# Fitting a nanobody to an AraC family regulator

The surface this nanobody covers is mostly helical, with short loops alongside, and it mixes aromatic and aliphatic side chains with charged ones. It belongs to an AraC family transcriptional regulator from Eubacteriales, and the sequence shown may be a single domain of that protein.

Target sequence: MFLDMLDLENTKRLNQYVSGQVETIKEIHSLMTSDLKRHYTIKELSKQYLMNTTTLKSVFKAVYGMPIASCMKEYRMKLASNMLLQEDKSISEIAAAVGYKSQSKFTSAFRDIFQILPTAYQKLYRNQ

Starting nanobody: QVQLQESGGGLVQAGGSLRLSCAASGRSSSPDEMGWYRQAPGKERELVATIIGTPFTDYADSVRGRFTIARDNAKNTVYLQMNSLNPEDTAVYYCNAKVYDDRTERLYSYWGQGTQVTVSS

Backbone model:
Amino acid sequence: MFLDMLDLENTKRLNQYVSGQVETIKEIHSLMTSDLKRHYTIKELSKQYLMNTTTLKSVFKAVYGMPIASCMKEYRMKLASNMLLQEDKSISEIAAAVGYKSQSKFTSAFRDIFQILPTAYQKLYRNQ
Amino acid sequence: QVQLQESGGGLVQAGGSLRLSCAASGRSSSPDEMGWYRQAPGKERELVATIIGTPFTDYADSVRGRFTIARDNAKNTVYLQMNSLNPEDTAVYYCNAKVYDDRTERLYSYWGQGTQVTVSS
């Protein structure tokens, strides 16, 4: 019963937006994930896609379930975790690959998502 | 370049199951992300499931609980186990792989040719 009501509320929320806005948000997500070193501001995206900042944030959250910054942080950290296990790159090189200029900022972001340091993650799961 | 080869599609009765496979070749390292998309006649291609590494999976709401994505990194192969199929699952299913290129520092997307899944009532 509550799950049916929640599903209906999600459907109503998404139906508030024209299909063109949803498709634009998917394009924005594709753009941001294709070039991780490029950090777009909401203002830049708003100008490039001709969508005001309030609408851009609202539609993005409706489509992806979280704010833009949170979504990109999660995506970057998941990719980094895979690189830590599969590649002969230093922590610094992996941080740069996923768009962090500072290893310390990367390490903090990684710990926020995974609850352990990148080096600990690597030690626990590499060669498993 | 990465080449993707899908297999496992076919005709199945409603309520049945199929397992799709997609093998990636052309590089020594595993793709960073793999996934399945589908396109029914007259509709846009839509996400079905993605996997980053082995534990980070995501699913479209319409398939959650019925489909399972899994990957074998040793074989560079991703699988889609499709259970409790219904006619609305009828589509061409496409394998996708995303690979980080150190030279260009970009994430590139590669697609398979697709495999038809048809669910009869």

All structures and binding changes here are computed, not measured. Residues are numbered sequentially along each chain, without an antibody numbering scheme. Each round makes one edit to the baseline, the best design so far.

## CDR1 and CDR3 at the target's Tyr75 and Asp35

The first round makes the edit Glu33Val in CDR1, where the binder's glutamate hydrogen-bonds to target Tyr75. Does the variant retain, exceed or fall short of the baseline's predicted binding?

It falls far short, and the starting design stays. No reliable pose emerges for the variant. Valine's side chain cannot accept a hydrogen bond from the tyrosine hydroxyl, which may explain the loss.

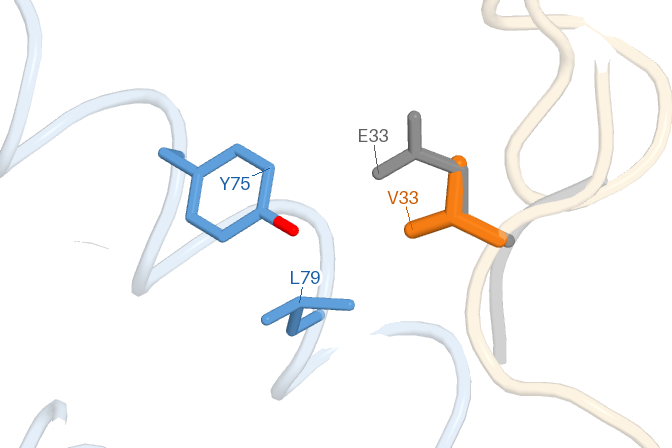
Glu33Val laid onto the earlier design's pose, with the old side chain gray, the new one orange, and target Tyr75 and Leu79 blue. These views use one predicted model apiece and draw its polar contacts as dashes; the text counts only contacts that most of the models share.

In CDR3, the binder's Arg106 lies against target Asp35 and forms a salt bridge with it. Does Arg106Glu leave affinity intact?

No, predicted affinity drops, and the edit is discarded. The variant's placement is uncertain, but reversing the charge would plausibly turn attraction to Asp35 into repulsion.

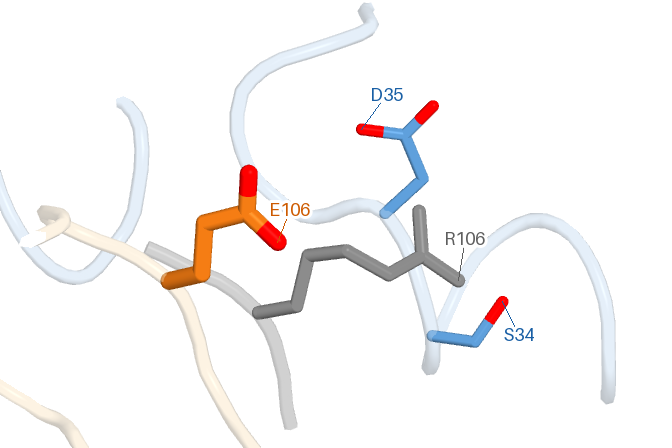
Arg106Glu beside target Ser34 and Asp35.

Glu33Tyr replaces the binder's hydrogen-bond partner for target Tyr75 with an aromatic residue. Is this variant a stronger binder than the baseline?

No, it is predicted to be far weaker, so Glu33 stays. There is no dependable structure to inspect. Tyrosine can form hydrogen bonds, but its rigid, bulky ring probably cannot put an oxygen where glutamate does.

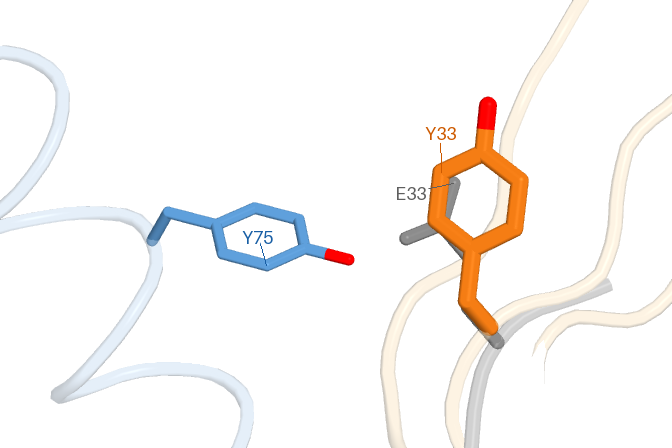
Glu33Tyr laid onto the earlier design's pose, with target Tyr75.

## Around the target's Lys37 and Asn82

The binder's Glu105, in CDR3, rests on target Lys37 and makes a salt bridge to it. Does Glu105Gly retain, exceed or fall short of the baseline's binding?

It exceeds it by a large predicted margin and becomes the baseline. Glycine only grazes target Asp35, Leu36 and Lys37, but the binder's Leu107 now settles against target Ser34. Glycine allows backbone angles that other residues resist, so it may let the loop seat better. An exposed salt bridge, which competes with water, can be worth less than that fit.

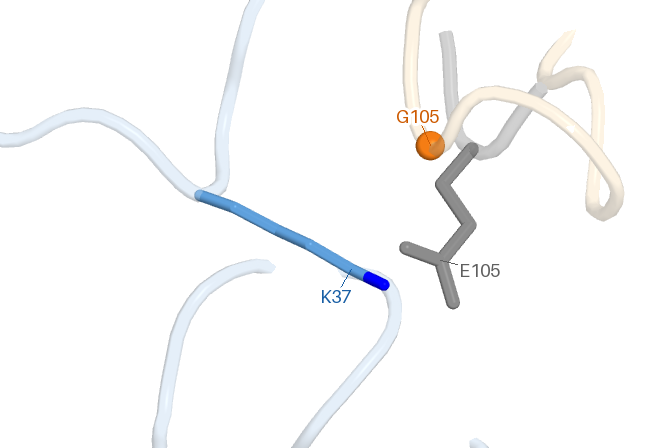
Glu105Gly beside target Lys37.

The binder's Asp32, in CDR1, sits near target Glu87, another negative charge. Does Asp32Tyr leave affinity intact?

No, predicted affinity drops sharply, and Asp32 is kept. The variant cannot be placed with confidence. Any relief from repulsion seems outweighed, perhaps because the ring needs more room than this site offers.

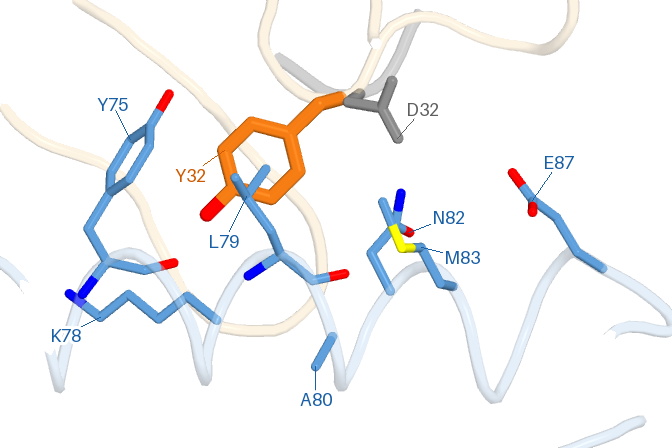
Asp32Tyr laid onto the earlier design's pose, among target residues including Leu79, Asn82, Met83 and Glu87.

Gly53, in the binder's CDR2, lightly brushes target Asn82. Is the Gly53Ala variant a stronger binder than the baseline?

No, it is computed to be much weaker and is set aside. With no trustworthy pose, the cause is open: the added methyl group may crowd the target helix, or the loop may need glycine's backbone freedom.

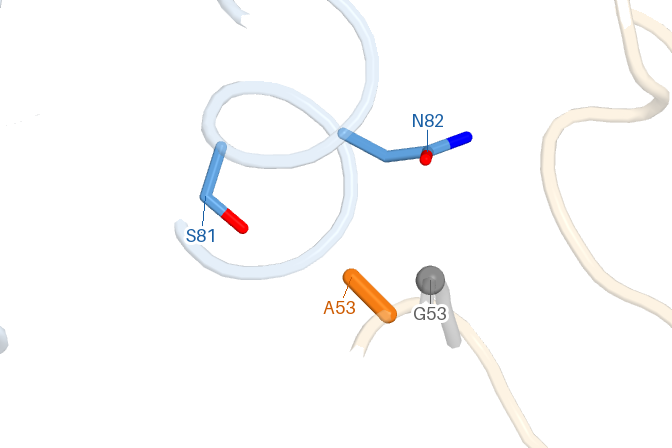
Gly53Ala beside target Ser81 and Asn82.

Gly105Gln puts a long, neutral side chain where the binder's glycine skims target Asp35, Leu36 and Lys37. Does the variant match, surpass or trail the baseline?

It trails far behind in predicted binding, so Gly105 stays. Glutamine lies against target Lys37 and hydrogen-bonds to it, and the binder's Asp32 gains a backbone hydrogen bond with target Asn82. However, the binder's Leu107 loses its packing against target Ser34. Both glutamate and glutamine at 105 engage Lys37 while that packing is absent, which suggests that the seating of the loop matters more than a bond to the lysine.

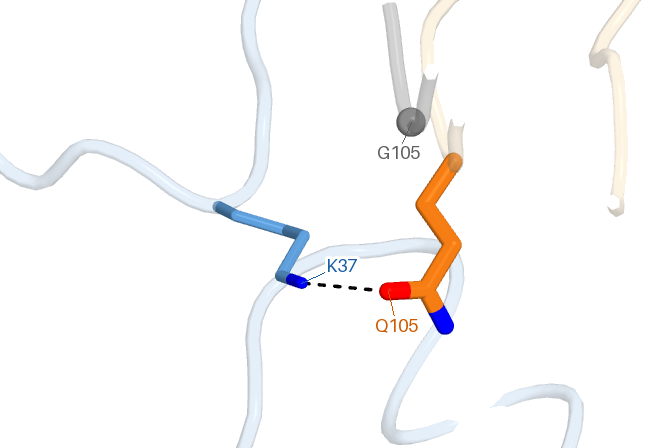
Gly105Gln beside target Lys37.

## CDR3 across the target surface

The binder's Tyr100 rests against target Met83 and Ala97. Does Tyr100Trp leave affinity intact?

No, modelled affinity falls steeply, and tyrosine is retained. No convincing bound arrangement is found. Tryptophan generally suits nonpolar neighbors, but its wider ring system may not fit this space.

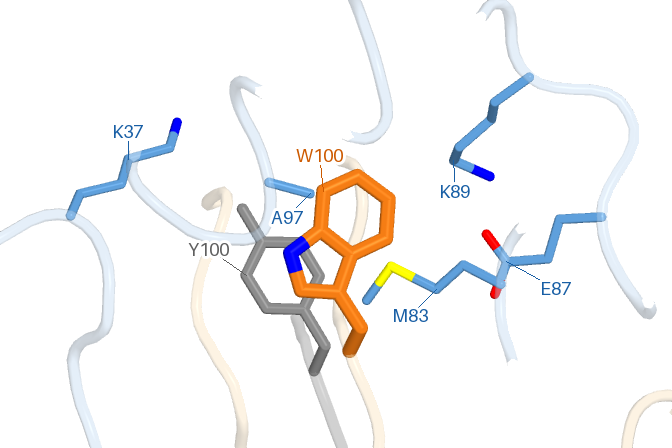
Tyr100Trp with target Lys37, Met83, Glu87, Lys89 and Ala97.

Arg106Gly removes the binder side chain that leans on target Asp35 and pairs with its charge. Is the variant a stronger binder than the baseline?

No, it is predicted to be far weaker, and Arg106 remains. Glycine makes no consistent contact with the target, and the neighboring Leu107 loses both its packing and its backbone hydrogen bond with target Ser34. Together with the earlier charge reversal, this suggests that arginine helps hold this stretch of CDR3 in place. A glycine that helps at one position can hurt at the next.

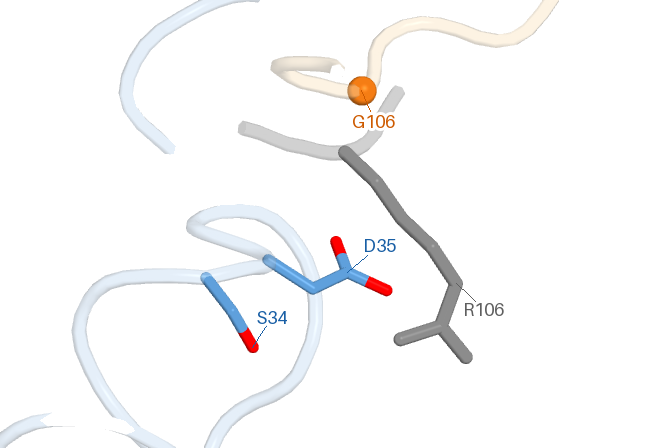
Arg106Gly beside target Ser34 and Asp35.

The binder's Asp102 forms a salt bridge with target Lys89. Does Asp102Tyr retain, exceed or fall short of the baseline's predicted binding?

It exceeds it, giving a new baseline with Gly105 and Tyr102. The ring lies against target Lys89 and Ala97. Lysine has a long hydrocarbon stem beneath its charge, and covering that stem and the nearby alanine probably repays the lost salt bridge.

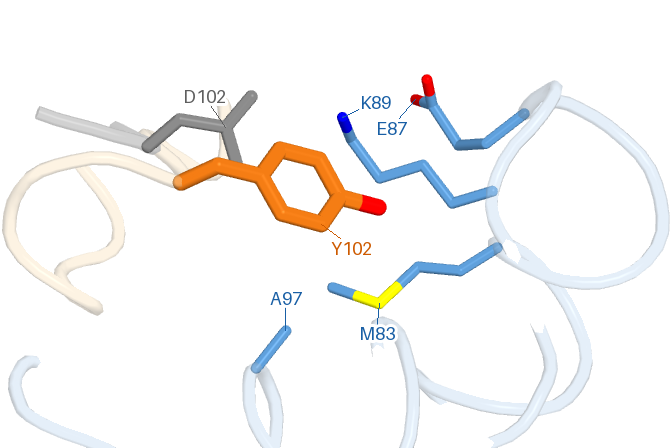
Asp102Tyr with target Met83, Glu87, Lys89 and Ala97.

Tyr102Asn exchanges the binder's ring on target Lys89 and Ala97 for a small amide. Is affinity left intact?

No, predicted affinity drops a long way, and the baseline is unchanged. Asparagine hydrogen-bonds to target Lys89 but lacks the ring's packing, and the binder's Tyr100 loses a contact it has in the baseline with target Leu36. As with aspartate, a polar link to Lys89 appears less useful than covering nonpolar surface.

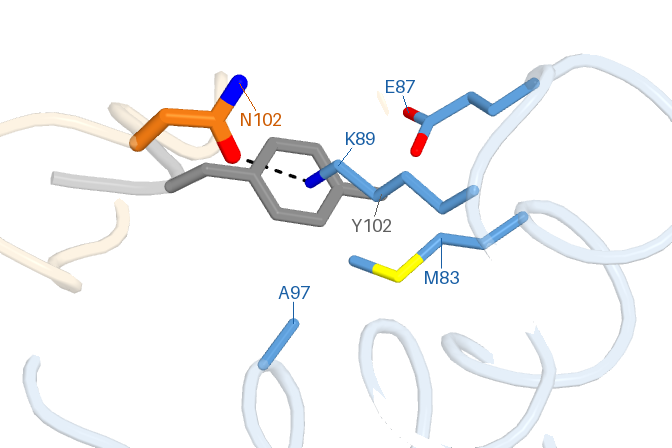
Tyr102Asn with target Met83, Glu87, Lys89 and Ala97.

Near the start of CDR3, the binder's Lys98 makes only glancing contact with target Tyr75. Is the Lys98Glu variant a stronger binder than the baseline?

No, it is expected to be much weaker, so lysine stays. The variant has no reliable pose, and the faint original contact does not explain so large a loss. One possibility is that a negative charge here disturbs the binder's own Glu33, which also meets Tyr75.

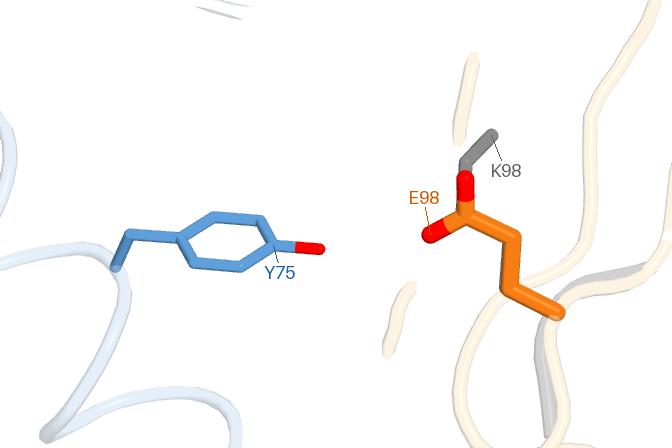
Lys98Glu laid onto the earlier design's pose, with target Tyr75.

In the current baseline, the binder's Tyr100 touches target Leu36, Met83 and Ala97 and hydrogen-bonds to the Ala97 backbone. Does Tyr100Pro match, surpass or trail that design?

It trails by a wide computed margin and is dropped. Proline keeps only the Met83 contact. The binder's Asp32 gains a hydrogen bond to target Asn82, and its Tyr102 reaches Met83, but these do not compensate. Proline is short and restricts the backbone, while tryptophan is bulkier and has no hydroxyl, so tyrosine seems to offer the reach and shape this site needs.

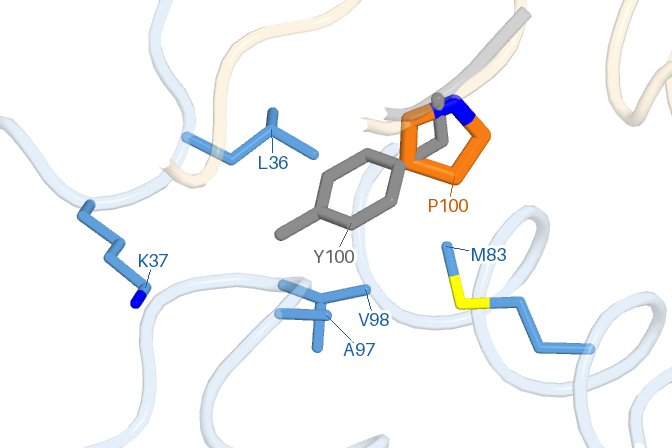
Tyr100Pro with target Leu36, Lys37, Met83, Ala97 and Val98.

Tyr102Trp enlarges the binder's ring that lies on target Lys89 and Ala97. Does it leave affinity unchanged?

No, predicted affinity increases, and the baseline now carries Trp102 with Gly105. Tryptophan spreads across target Met83, Glu87, Lys89, Ile94 and Ala97. Elsewhere, the binder's framework Glu44 comes to rest on target Glu23, and its Tyr100 loses contact with target Leu36. The gain probably comes from the broader ring, in keeping with the preference for aromatic over small polar residues at 102.

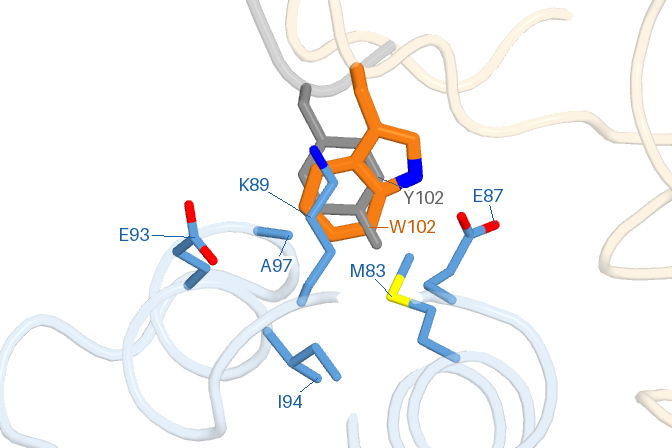
Tyr102Trp with target Met83, Glu87, Lys89, Glu93, Ile94 and Ala97.

## Along the target's helix from Tyr75 to Gln86

Glu33Val is now applied to the baseline carrying Trp102 and Gly105, in which the binder's Glu33 still hydrogen-bonds to target Tyr75. Is this variant a stronger binder?

No, it is again predicted to be far weaker, and Glu33 stays. Valine hardly reaches target Tyr75 and Leu79. The binder's Asp32 gains contact with Leu79 and a hydrogen bond to target Asn82, but its Ile52 loses Leu79, and its Tyr100 loses the bond to the target's Ala97 backbone. Glutamate's link to Tyr75 may therefore help align the other loops as well.

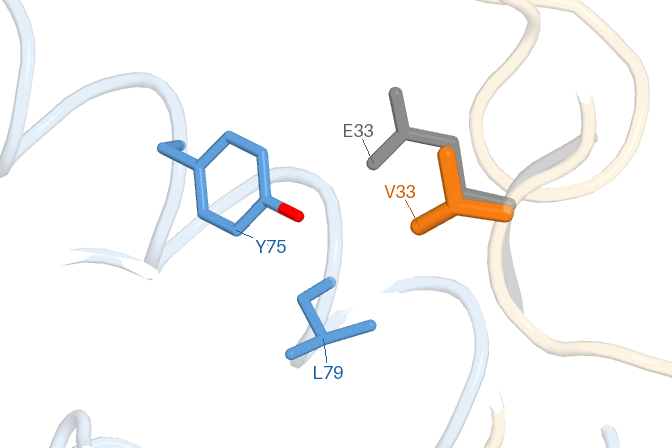
Glu33Val beside target Tyr75 and Leu79.

The binder's Ser30, in CDR1, just brushes target Gln86. Does Ser30Thr retain, exceed or fall short of the baseline's predicted binding?

It roughly retains it, and the baseline keeps serine. Threonine meets Gln86 just as lightly, so its extra methyl group probably finds little to cover or collide with.

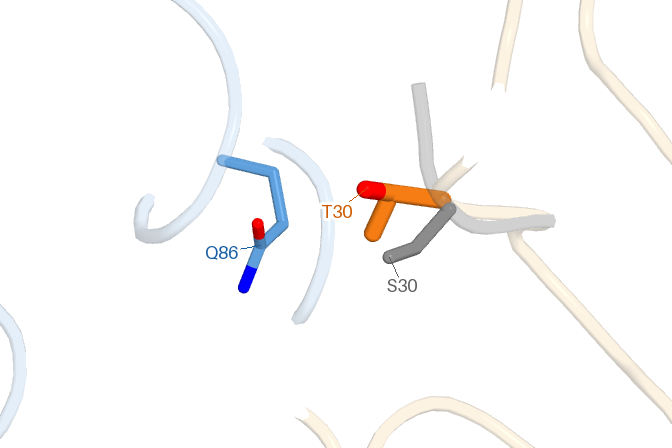
Ser30Thr beside target Gln86.

Lys98Arg changes the shape of the binder's positive side chain that grazes target Tyr75. Is the variant a stronger binder than the baseline?

No, predicted binding is about equivalent, and the edit is not carried forward. Arginine hydrogen-bonds to target Thr33 and Tyr75, but those bonds may only repay the cost of shedding water and immobilizing a long side chain. Given the loss with glutamate, charge seems to matter more here than the particular bonds.

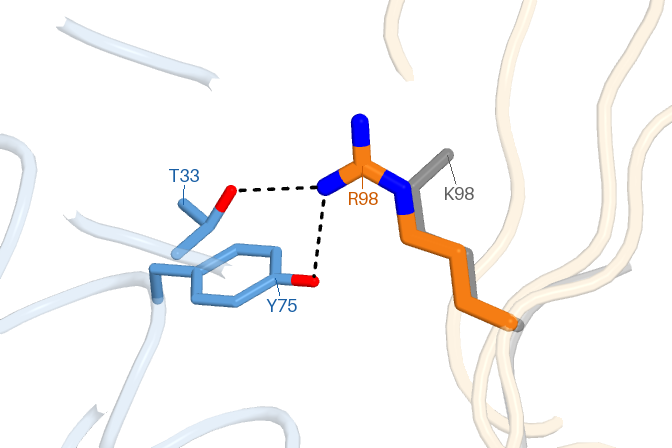
Lys98Arg with target Thr33 and Tyr75.

## The whole interface

The best design combines Asp102Trp and Glu105Gly. Its interface is modelled with confidence, and it is predicted to bind far better than the starting nanobody.

Its sequence: QVQLQESGGGLVQAGGSLRLSCAASGRSSSPDEMGWYRQAPGKERELVATIIGTPFTDYADSVRGRFTIARDNAKNTVYLQMNSLNPEDTAVYYCNAKVYDWRTGRLYSYWGQGTQVTVSS

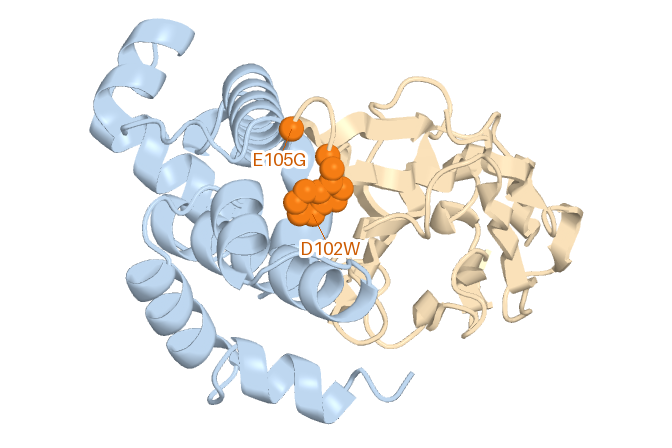
The final complex, with the target pale blue, the binder pale orange, and side chains that differ from the start as orange spheres.

The predictions favor a binder that covers the target's Met83 and Ala97 patch with aromatic CDR3 residues. Position 102 does best with tryptophan, which extends to target Ile94 and Lys89. Position 100 prefers tyrosine, which also bonds to the Ala97 backbone. At target Tyr75, they favor glutamate at binder position 33 and either lysine or arginine at 98. The binder's Ile52 and Phe56 add packing around target Lys78, and its Leu107 lies on target Ser34 and Tyr75, though no round tests these residues.

Glycine is favored at binder positions 53 and 105, probably for room or loop shape. Arginine is preferred at 106, although its salt bridge to target Asp35 is not among the final design's modelled contacts. Position 30 accepts serine or threonine.

The predictions argue against negative charge at binder positions 98 and 106, glycine at 106, tyrosine at 32, valine or tyrosine at 33, tryptophan or proline at 100, and small polar residues at 102. On this surface, they favor broad packing and a well-seated CDR3 over polar bonds to the target's Lys37 and Lys89.